Researcher: The target is a GST C-terminal domain-containing protein from Cyanophyceae, and the binder is an 80-residue minibinder. Which part of the target's surface does the binder cover?

Modeller: It covers a largely greasy surface built from two helical stretches and the loops beside them, including the tail of the chain. Aliphatic and aromatic side chains dominate, with a few charged residues around them and some exposed loop backbone that can take hydrogen bonds. Structures and effects here are all computed, not measured: each verdict rests on how well a structure prediction model rates the interface.

Researcher: These are the two sequences we start from, and the starting binder is our first template.
Target sequence: MTQDIDLATKRAYTVLKILDDRLSEKPWLAGDNLTIADIACFPYIGLTLEGKITIDSYPNVIAWLERIKQLPGYLSMPGL
Starting binder sequence: SEEEREKQILENQKKNFKVLLKQRPKNSKSKIKILKKELKEDYSFIKKLMKIMKEAFGLEGFDEDLEIFDKYFQSFINSN

Here is the predicted structure of the unmutated complex.
Amino acid sequence: MTQDIDLATKRAYTVLKILDDRLSEKPWLAGDNLTIADIACFPYIGLTLEGKITIDSYPNVIAWLERIKQLPGYLSMPGL
Amino acid sequence: SEEEREKQILENQKKNFKVLLKQRPKNSKSKIKILKKELKEDYSFIKKLMKIMKEAFGLEGFDEDLEIFDKYFQSFINSN
Repeated sequence: MTQDIDLATKRAYTVLKILDDRLSEKPWLAGDNLTIADIACFPYIGLTLEGKITIDSYPNVIAWLERIKQLPGYLSMPGL
Repeated sequence: SEEEREKQILENQKKNFKVLLKQRPKNSKSKIKILKKELKEDYSFIKKLMKIMKEAFGLEGFDEDLEIFDKYFQSFINSN
């Protein structure tokens, strides 16, 4: 029934919380503007949609993922 | 497989980094300075986020994405 959440997974939830708080203040990871930071991080945050790590508690992260998926000229990526 | 996933992530990041750099604003040097400042301030946080998420998904032995991010970061920071 219960699985011990390993340290890497716990650290991932900590980072997701930090990210969610930042995105509540600014629309992009580095601030007011889309940068390479958003592109670099997107696939790893997107992997949470496969179900190992849930982002249901992080609405600003969810909105950010959607914002990137709707970028003009955005190229599709695996699992998204 | 995990190796297939790593390749897909890397190709997606490379493609979208190139798209983003081509669409970089044709703005004044003052706006470019602001973008550089914002990205510099968050550089270590972005890499930490990538590393933590990679560990959670079993990708910690895959360093090519971090190397590519560093390359594009330096290219952006050093551009005029």

Modeller: In the model, the binder's helix 1 runs along the target's Ile39 to Tyr44 stretch and its tail, Tyr74 to Pro78. Helix 2 lies against target residues Ala8 to Arg22 and also reaches Cys41 and Tyr44. Helix 3 adds contacts at Ile36, Ala40 and Tyr44.

Researcher: Round one is on helix 2. Does Glu55 to Asp improve the binder's affinity for the target?

Modeller: No, affinity is predicted to hold steady, so the template stays as it is. Glu55 packs on the target's Ala8 and forms a salt bridge with its Arg11. Asp55 keeps the Ala8 contact but loses the bridge. Asp has the same charge on a shorter side chain, which may be why it falls short of Arg11; the bridge seems to contribute little here.

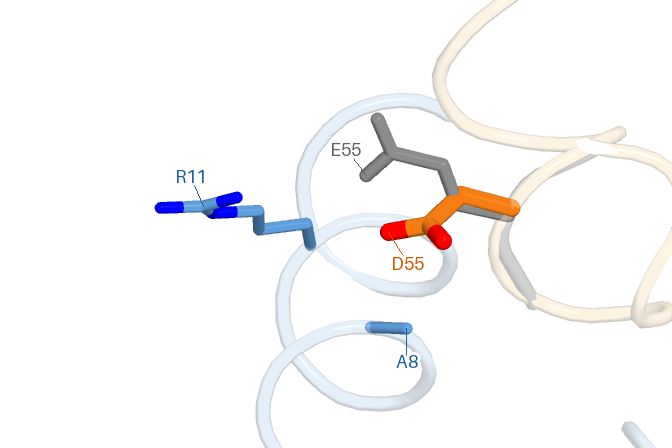
Glu55 to Asp on the binder, with target residues Ala8 and Arg11 in blue, the old side chain in gray and the new one in orange. Only one of the repeated predictions is pictured each time, with dashes for its possible hydrogen bonds; only those that persist from model to model count as bonds in the text.

Researcher: Next, three replacements together: Arg5 to Leu on helix 1, with Lys31 to Pro and Lys54 to Met on helix 2. Affinity-enhancing, affinity-reducing or affinity-neutral?

Modeller: Affinity-reducing, by a large predicted margin, and the template is kept. There, Arg5 packs on the target's Leu47 and bridges to Glu50, Lys54 packs on Tyr44, and Lys31 makes only marginal contact with Asn33. The model can't place the triple variant reliably, so there are no new contacts to compare. Proline tends to disrupt helices, which makes Lys31 to Pro a suspect, but nothing here separates the three.

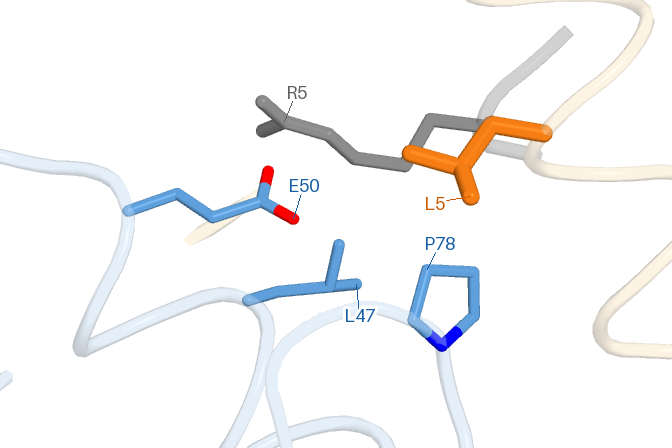
Arg5 to Leu on the binder, beside target residues Leu47, Glu50 and Pro78.

Researcher: After Glu38 to Asp, Lys54 to Ala and Glu55 to Lys, all on helix 2, does the binder hold the target more or less avidly?

Modeller: Much less avidly, according to the prediction, so none of the three is carried forward. In the template, Glu38 packs on the target's Ala30 but sits near the like-charged Asp32, Lys54 packs on Tyr44, and Glu55 pairs with Arg11. Again the model finds no dependable placement. Lys55 would put a positive charge where the template faces Arg11, a possible cause of repulsion, though the blame can't be assigned to one replacement.

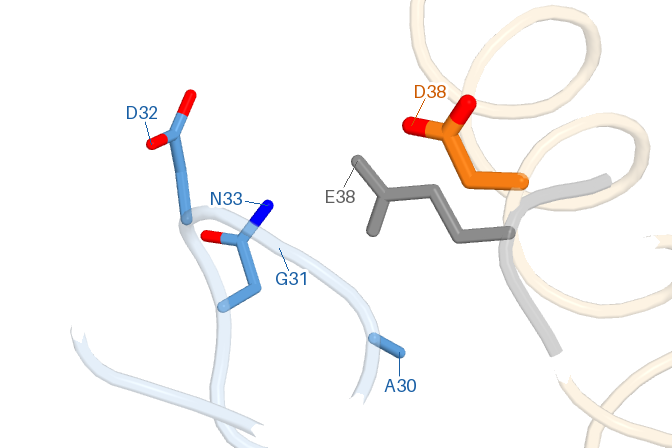
Glu38 to Asp on the binder, with target residues Ala30, Gly31, Asp32 and Asn33.

Researcher: Explain what Leu49 to Ile, in the middle of helix 2, does to binding.

Modeller: It leaves predicted binding about unchanged, and the template stands. Leu49 packs on the target's Val15, Leu19 and Cys41; Ile49 touches Ile18 and Cys41 instead. One greasy side chain replaces another of the same size, so the greasy character of the contact survives even though its partners shift.

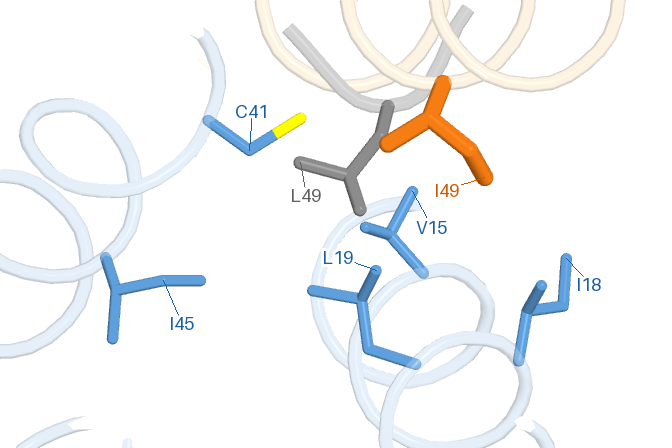
Leu49 to Ile on the binder, among target residues Val15, Ile18, Leu19, Cys41 and Ile45.

Researcher: Now helix 1. Does the Asn12 to Phe variant lose or gain affinity relative to the template?

Modeller: It gains affinity in the prediction, a plain improvement, so Phe12 joins the template. Asn12 hydrogen-bonds to the backbone of the target's Leu75 and packs on Met77. Phe12 gives up that hydrogen bond and packs on Phe42, Pro43, Tyr74, Leu75 and Met77. A large aromatic side chain probably suits this greasy patch better than a small polar one.

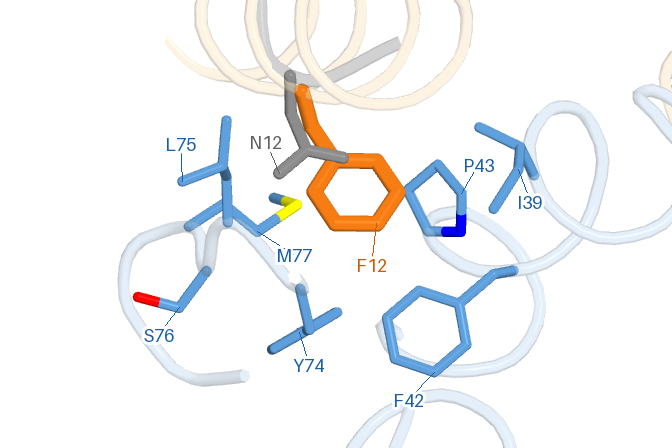
Asn12 to Phe on the binder, with target residues Ile39, Phe42, Pro43, Tyr74, Leu75, Ser76 and Met77.

Researcher: With Phe12 in place, would Gln13 to Leu and Gln23 to Trp on helix 1, plus Asp65 to Ile on helix 3, improve affinity?

Modeller: No, predicted affinity drops sharply, and the template is unchanged. Gln13 and Gln23 hydrogen-bond to the backbones of the target's Ala40 and Pro72, and Asp65 hydrogen-bonds to Tyr44. All three bonds vanish, while Leu13, Trp23 and Ile65 still pack on the target. Greasy side chains can't replace those polar links, which may be the cost, but the round doesn't show which loss matters most.

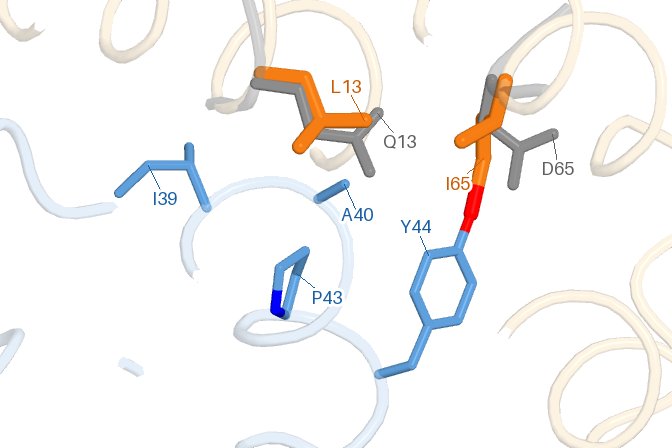
Gln13 to Leu and Asp65 to Ile on the binder, with target residues Ile39, Ala40, Pro43 and Tyr44.

Researcher: Categorise Lys54 to Tyr, on helix 2: enhancing, reducing or neutral?

Modeller: Affinity-reducing, and strongly so in the prediction; Lys54 stays in the template. The local contacts don't explain it. Lys54 packs on the target's Tyr44, and Tyr54 does the same while adding a hydrogen bond to it. Elsewhere, the binder's Leu49 loses Val15 and Met50 loses Ala40, so the bulkier side chain may be disturbing its surroundings.

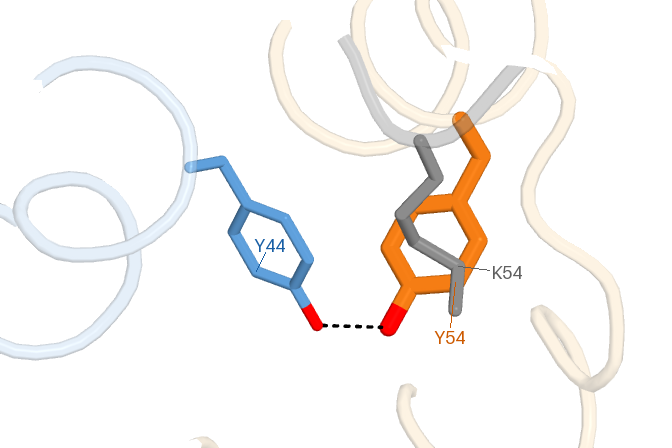
Lys54 to Tyr on the binder, facing target residue Tyr44.

Researcher: After Gln23 to Glu, near the end of helix 1, is binding more or less avid?

Modeller: Apparently neither; the prediction is about level, and the template keeps Gln23. Gln23 hydrogen-bonds to the backbone of the target's Pro72, whereas Glu23 has no lasting contact with the target. That hydrogen bond therefore looks dispensable.

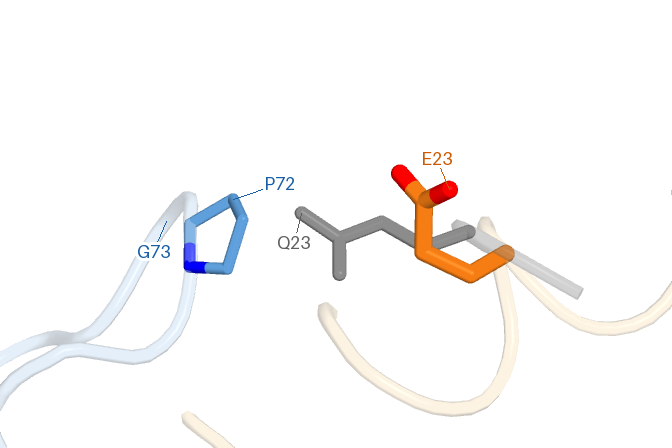
Gln23 to Glu on the binder, near target residues Pro72 and Gly73.

Researcher: Explain what Ile9 to Asn, on helix 1, does to binding.

Modeller: It impairs predicted binding badly, so Ile9 remains. Ile9 packs on the target's Pro43 and Tyr44. Asn9 keeps Pro43 and picks up Met77 but loses Tyr44, and the neighbouring Phe12 lets go of Leu75. A polar side chain is probably a poor match for this greasy ground.

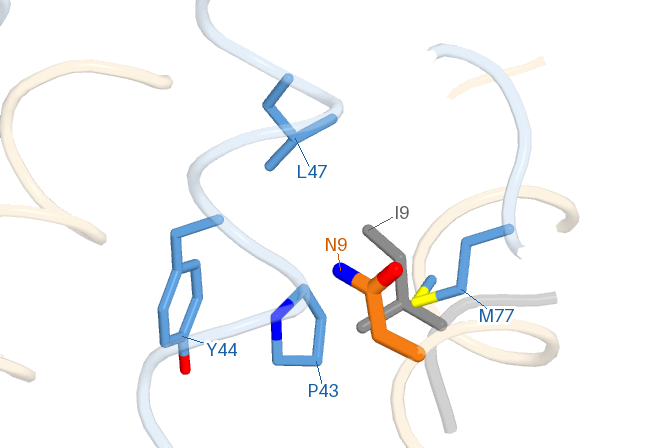
Ile9 to Asn on the binder, with target residues Pro43, Tyr44, Leu47 and Met77.

Researcher: Does the variant with Phe17 to Met on helix 1, Glu38 to Asp on helix 2 and Asp65 to Glu on helix 3 gain or lose affinity against the template?

Modeller: It loses affinity in the prediction, plainly though not drastically, and the template is retained. Met17 keeps Phe17's contacts with the target's Ile36, Ile39 and Ala40, and Asp38 still packs on Ala30. The clearest change is at position 65, where Asp hydrogen-bonds to Tyr44 and Glu hardly reaches it. Losing that bond may contribute, but the three effects aren't separated.

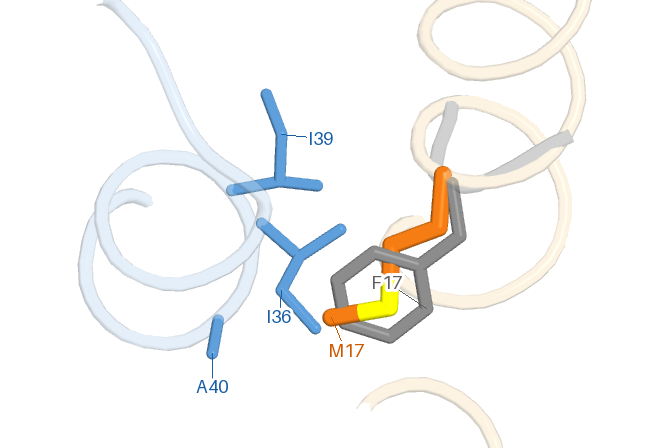
Phe17 to Met on the binder, against target residues Ile36, Ile39 and Ala40.

Researcher: Would Gln13 to Lys, Phe17 to Trp and Leu20 to Met, all on helix 1, improve affinity?

Modeller: No, a large drop is predicted, and none of them enters the template. Lys13 loses the hydrogen bond to Ala40's backbone on the target, though it still packs there. Trp17 trades Ala40 for Thr35 while keeping Ile36 and Ile39. Met20 keeps Leu34 but loses Thr35 and Ile36. Three neighbouring side chains change size or polarity at once, which may upset the packing; no single one can be blamed.

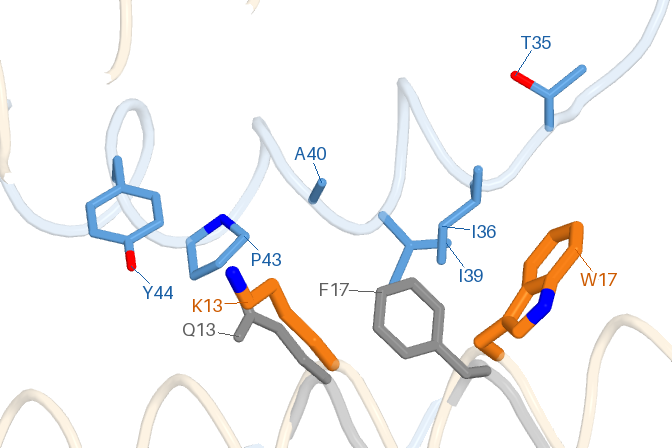
Gln13 to Lys and Phe17 to Trp on the binder, with target residues Thr35, Ile36, Ile39, Ala40, Pro43 and Tyr44.

Researcher: How would you categorise Asn16 to Lys, also on helix 1?

Modeller: Affinity-reducing, a plain loss in the prediction, so Asn16 stays. Asn16 packs on the target's Ile39 and Leu75 and hydrogen-bonds to Leu75's backbone. Lys16 keeps the packing, adds Tyr74, and bonds to Gly73's backbone instead. Meanwhile the binder's Val19 loses Gly73 and Leu75. The longer, charged side chain may be crowding its neighbours.

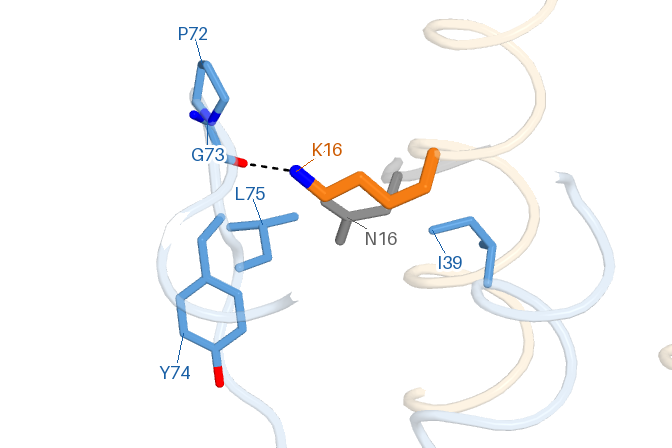
Asn16 to Lys on the binder, with target residues Ile39, Pro72, Gly73, Tyr74 and Leu75.

Researcher: After Phe45 to Tyr, on helix 2, does the binder bind more or less avidly?

Modeller: Less avidly, by a plain predicted margin; the template keeps Phe45. Phe45 packs on the target's Val15, Ile18 and Arg22, and Tyr45 loses Val15. The two side chains differ only by a hydroxyl, and that polar group is probably unwelcome in a mostly greasy spot.

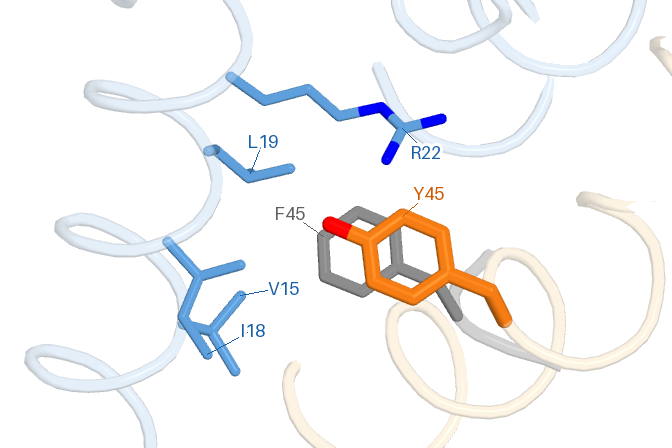
Phe45 to Tyr on the binder, with target residues Val15, Ile18, Leu19 and Arg22.

Researcher: Explain what Phe12 to Leu on helix 1 does in combination with Phe45 to Val and Glu55 to Leu on helix 2.

Modeller: Together they impair predicted binding severely, and the template is untouched. Leu12 loses the target's Phe42 and Tyr74, Val45 has no lasting contact at all, and Leu55 can't form the salt bridge with Arg11. Two aromatic side chains shrink at once, so lost greasy contact is a likely factor, but the shares can't be divided.

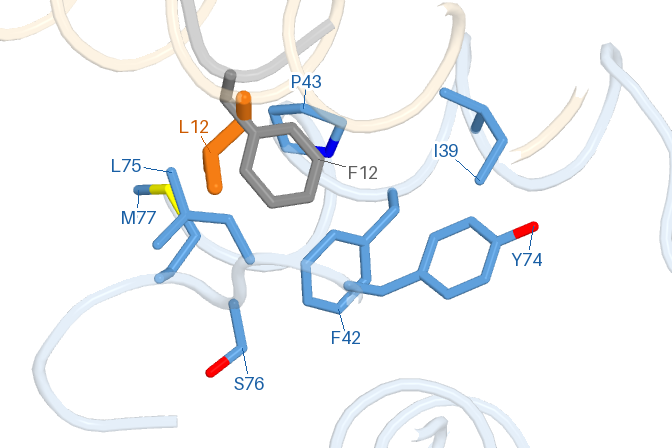
Phe12 to Leu on the binder, with target residues Ile39, Phe42, Pro43, Tyr74, Leu75, Ser76 and Met77.

Researcher: And Phe12 to Trp alone: gain or loss relative to the template?

Modeller: A plain loss is predicted, and Phe12 stays. Its own contacts don't explain this: Trp12 still packs on the target's Phe42, Pro43, Tyr74 and Met77, adds Ile39 and Ser76, and hydrogen-bonds to Leu75's backbone. Around it, though, the binder's Gln8 loses Pro78 and Val19 loses Leu75. Trp may simply be too large here.

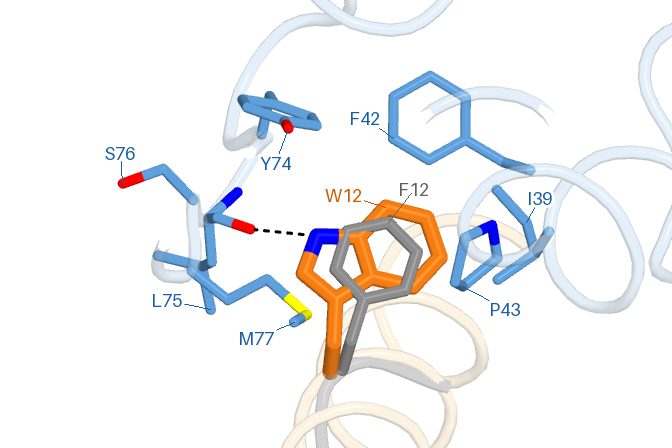
Phe12 to Trp on the binder, with target residues Ile39, Phe42, Pro43, Tyr74, Leu75, Ser76 and Met77.

Researcher: Does Leu59 to Lys, in the loop after helix 2, improve affinity?

Modeller: No, affinity drops plainly in the prediction, so Leu59 is kept. Leu59 packs on the target's Tyr44, while Lys59 has no firm contact with the target. Swapping a greasy side chain for a charged one beside an aromatic residue is a plausible reason, though contacts also shift elsewhere.

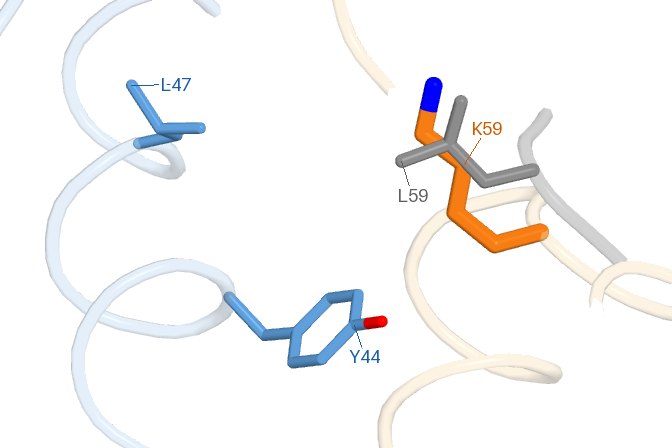
Leu59 to Lys on the binder, with target residues Tyr44 and Leu47.

Researcher: Back to position 49 on helix 2. Is Leu49 to Trp enhancing, reducing or neutral?

Modeller: Affinity-reducing, with a large predicted loss; Leu49 remains. In the current template Leu49 packs on the target's Val15 and Cys41. Trp49 keeps Val15 and reaches Ile18, Leu19 and Leu29, but loses Cys41. Ile, the same size as Leu, is tolerated here, so Trp's bulk is the likelier problem.

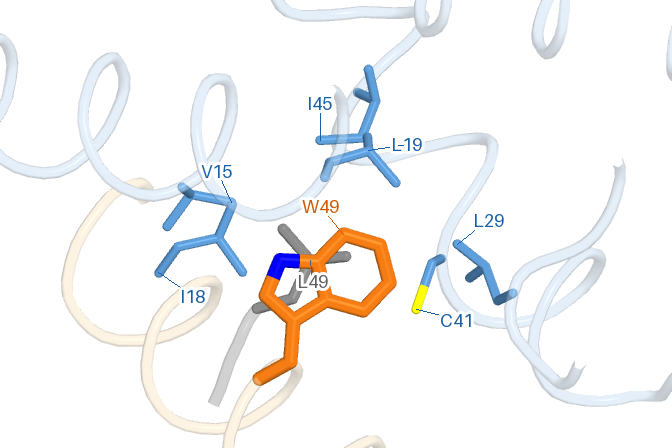
Leu49 to Trp on the binder, with target residues Val15, Ile18, Leu19, Leu29, Cys41 and Ile45.

Researcher: After Arg5 to Ile on helix 1, with Leu35 to Ile and Glu55 to Asp on helix 2, is binding more or less avid?

Modeller: More avid, a plain gain in the prediction, and all three replacements enter the template. Ile5 still packs on the target's Leu47 without the bridge to Glu50, Ile35 keeps Leu35's contact with Asn33, and Asp55 loses the bridge to Arg11. A greasy side chain may suit Leu47 well, but the trio isn't separated. Glu55 to Asp alone is neutral in the starting design, which hints that the gain lies elsewhere or in the combination.

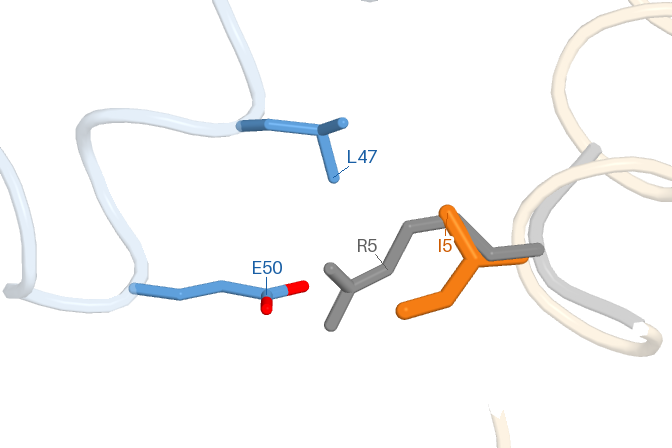
Arg5 to Ile on the binder, with target residues Leu47 and Glu50.

Researcher: Which design is the overall best, then?

Modeller: This latest template, which carries Arg5 to Ile, Asn12 to Phe, Leu35 to Ile and Glu55 to Asp. It is predicted to bind far better than the starting design, with a confidently modelled interface. Whether it binds in reality is unknown.
Final binder sequence: SEEEIEKQILEFQKKNFKVLLKQRPKNSKSKIKIIKKELKEDYSFIKKLMKIMKDAFGLEGFDEDLEIFDKYFQSFINSN

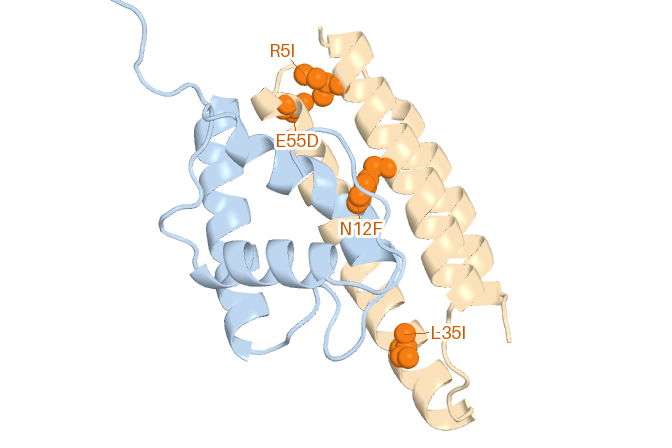
The whole final complex, with the target in pale blue, the binder in pale orange, and the side chains that differ from the start as orange spheres.

Researcher: What does this target want from a binder?

Modeller: The predictions favor greasy side chains of the right size on helices 1 and 2. Position 12 carries much of the contact with the target's Phe42, Pro43 and tail, and Phe is preferred there over both Asn and Trp. Position 9 needs to stay greasy against Pro43 and Tyr44. Position 45 favors Phe over Tyr, and position 49 accepts Leu or Ile but not Trp.

Polar side chains still have a place. Asn16 is favored over Lys beside Leu75. Gln13 and Asp65 hydrogen-bond to Ala40's backbone and to Tyr44, and are probably worth keeping, though they are only ever replaced in company. Not every polar link counts: Gln23 can become Glu, and the salt bridge from position 55 to Arg11 can go, at no clear predicted cost. Ile at position 5 looks promising, but its share of the gain is unproven.

What to avoid is a polar residue at position 9, Lys at position 59, and extra bulk at positions 12, 49 and 54. At 12 and 54 the bulkier side chain keeps or gains direct contacts and still scores worse, so more contact at one position doesn't guarantee a better predicted interface.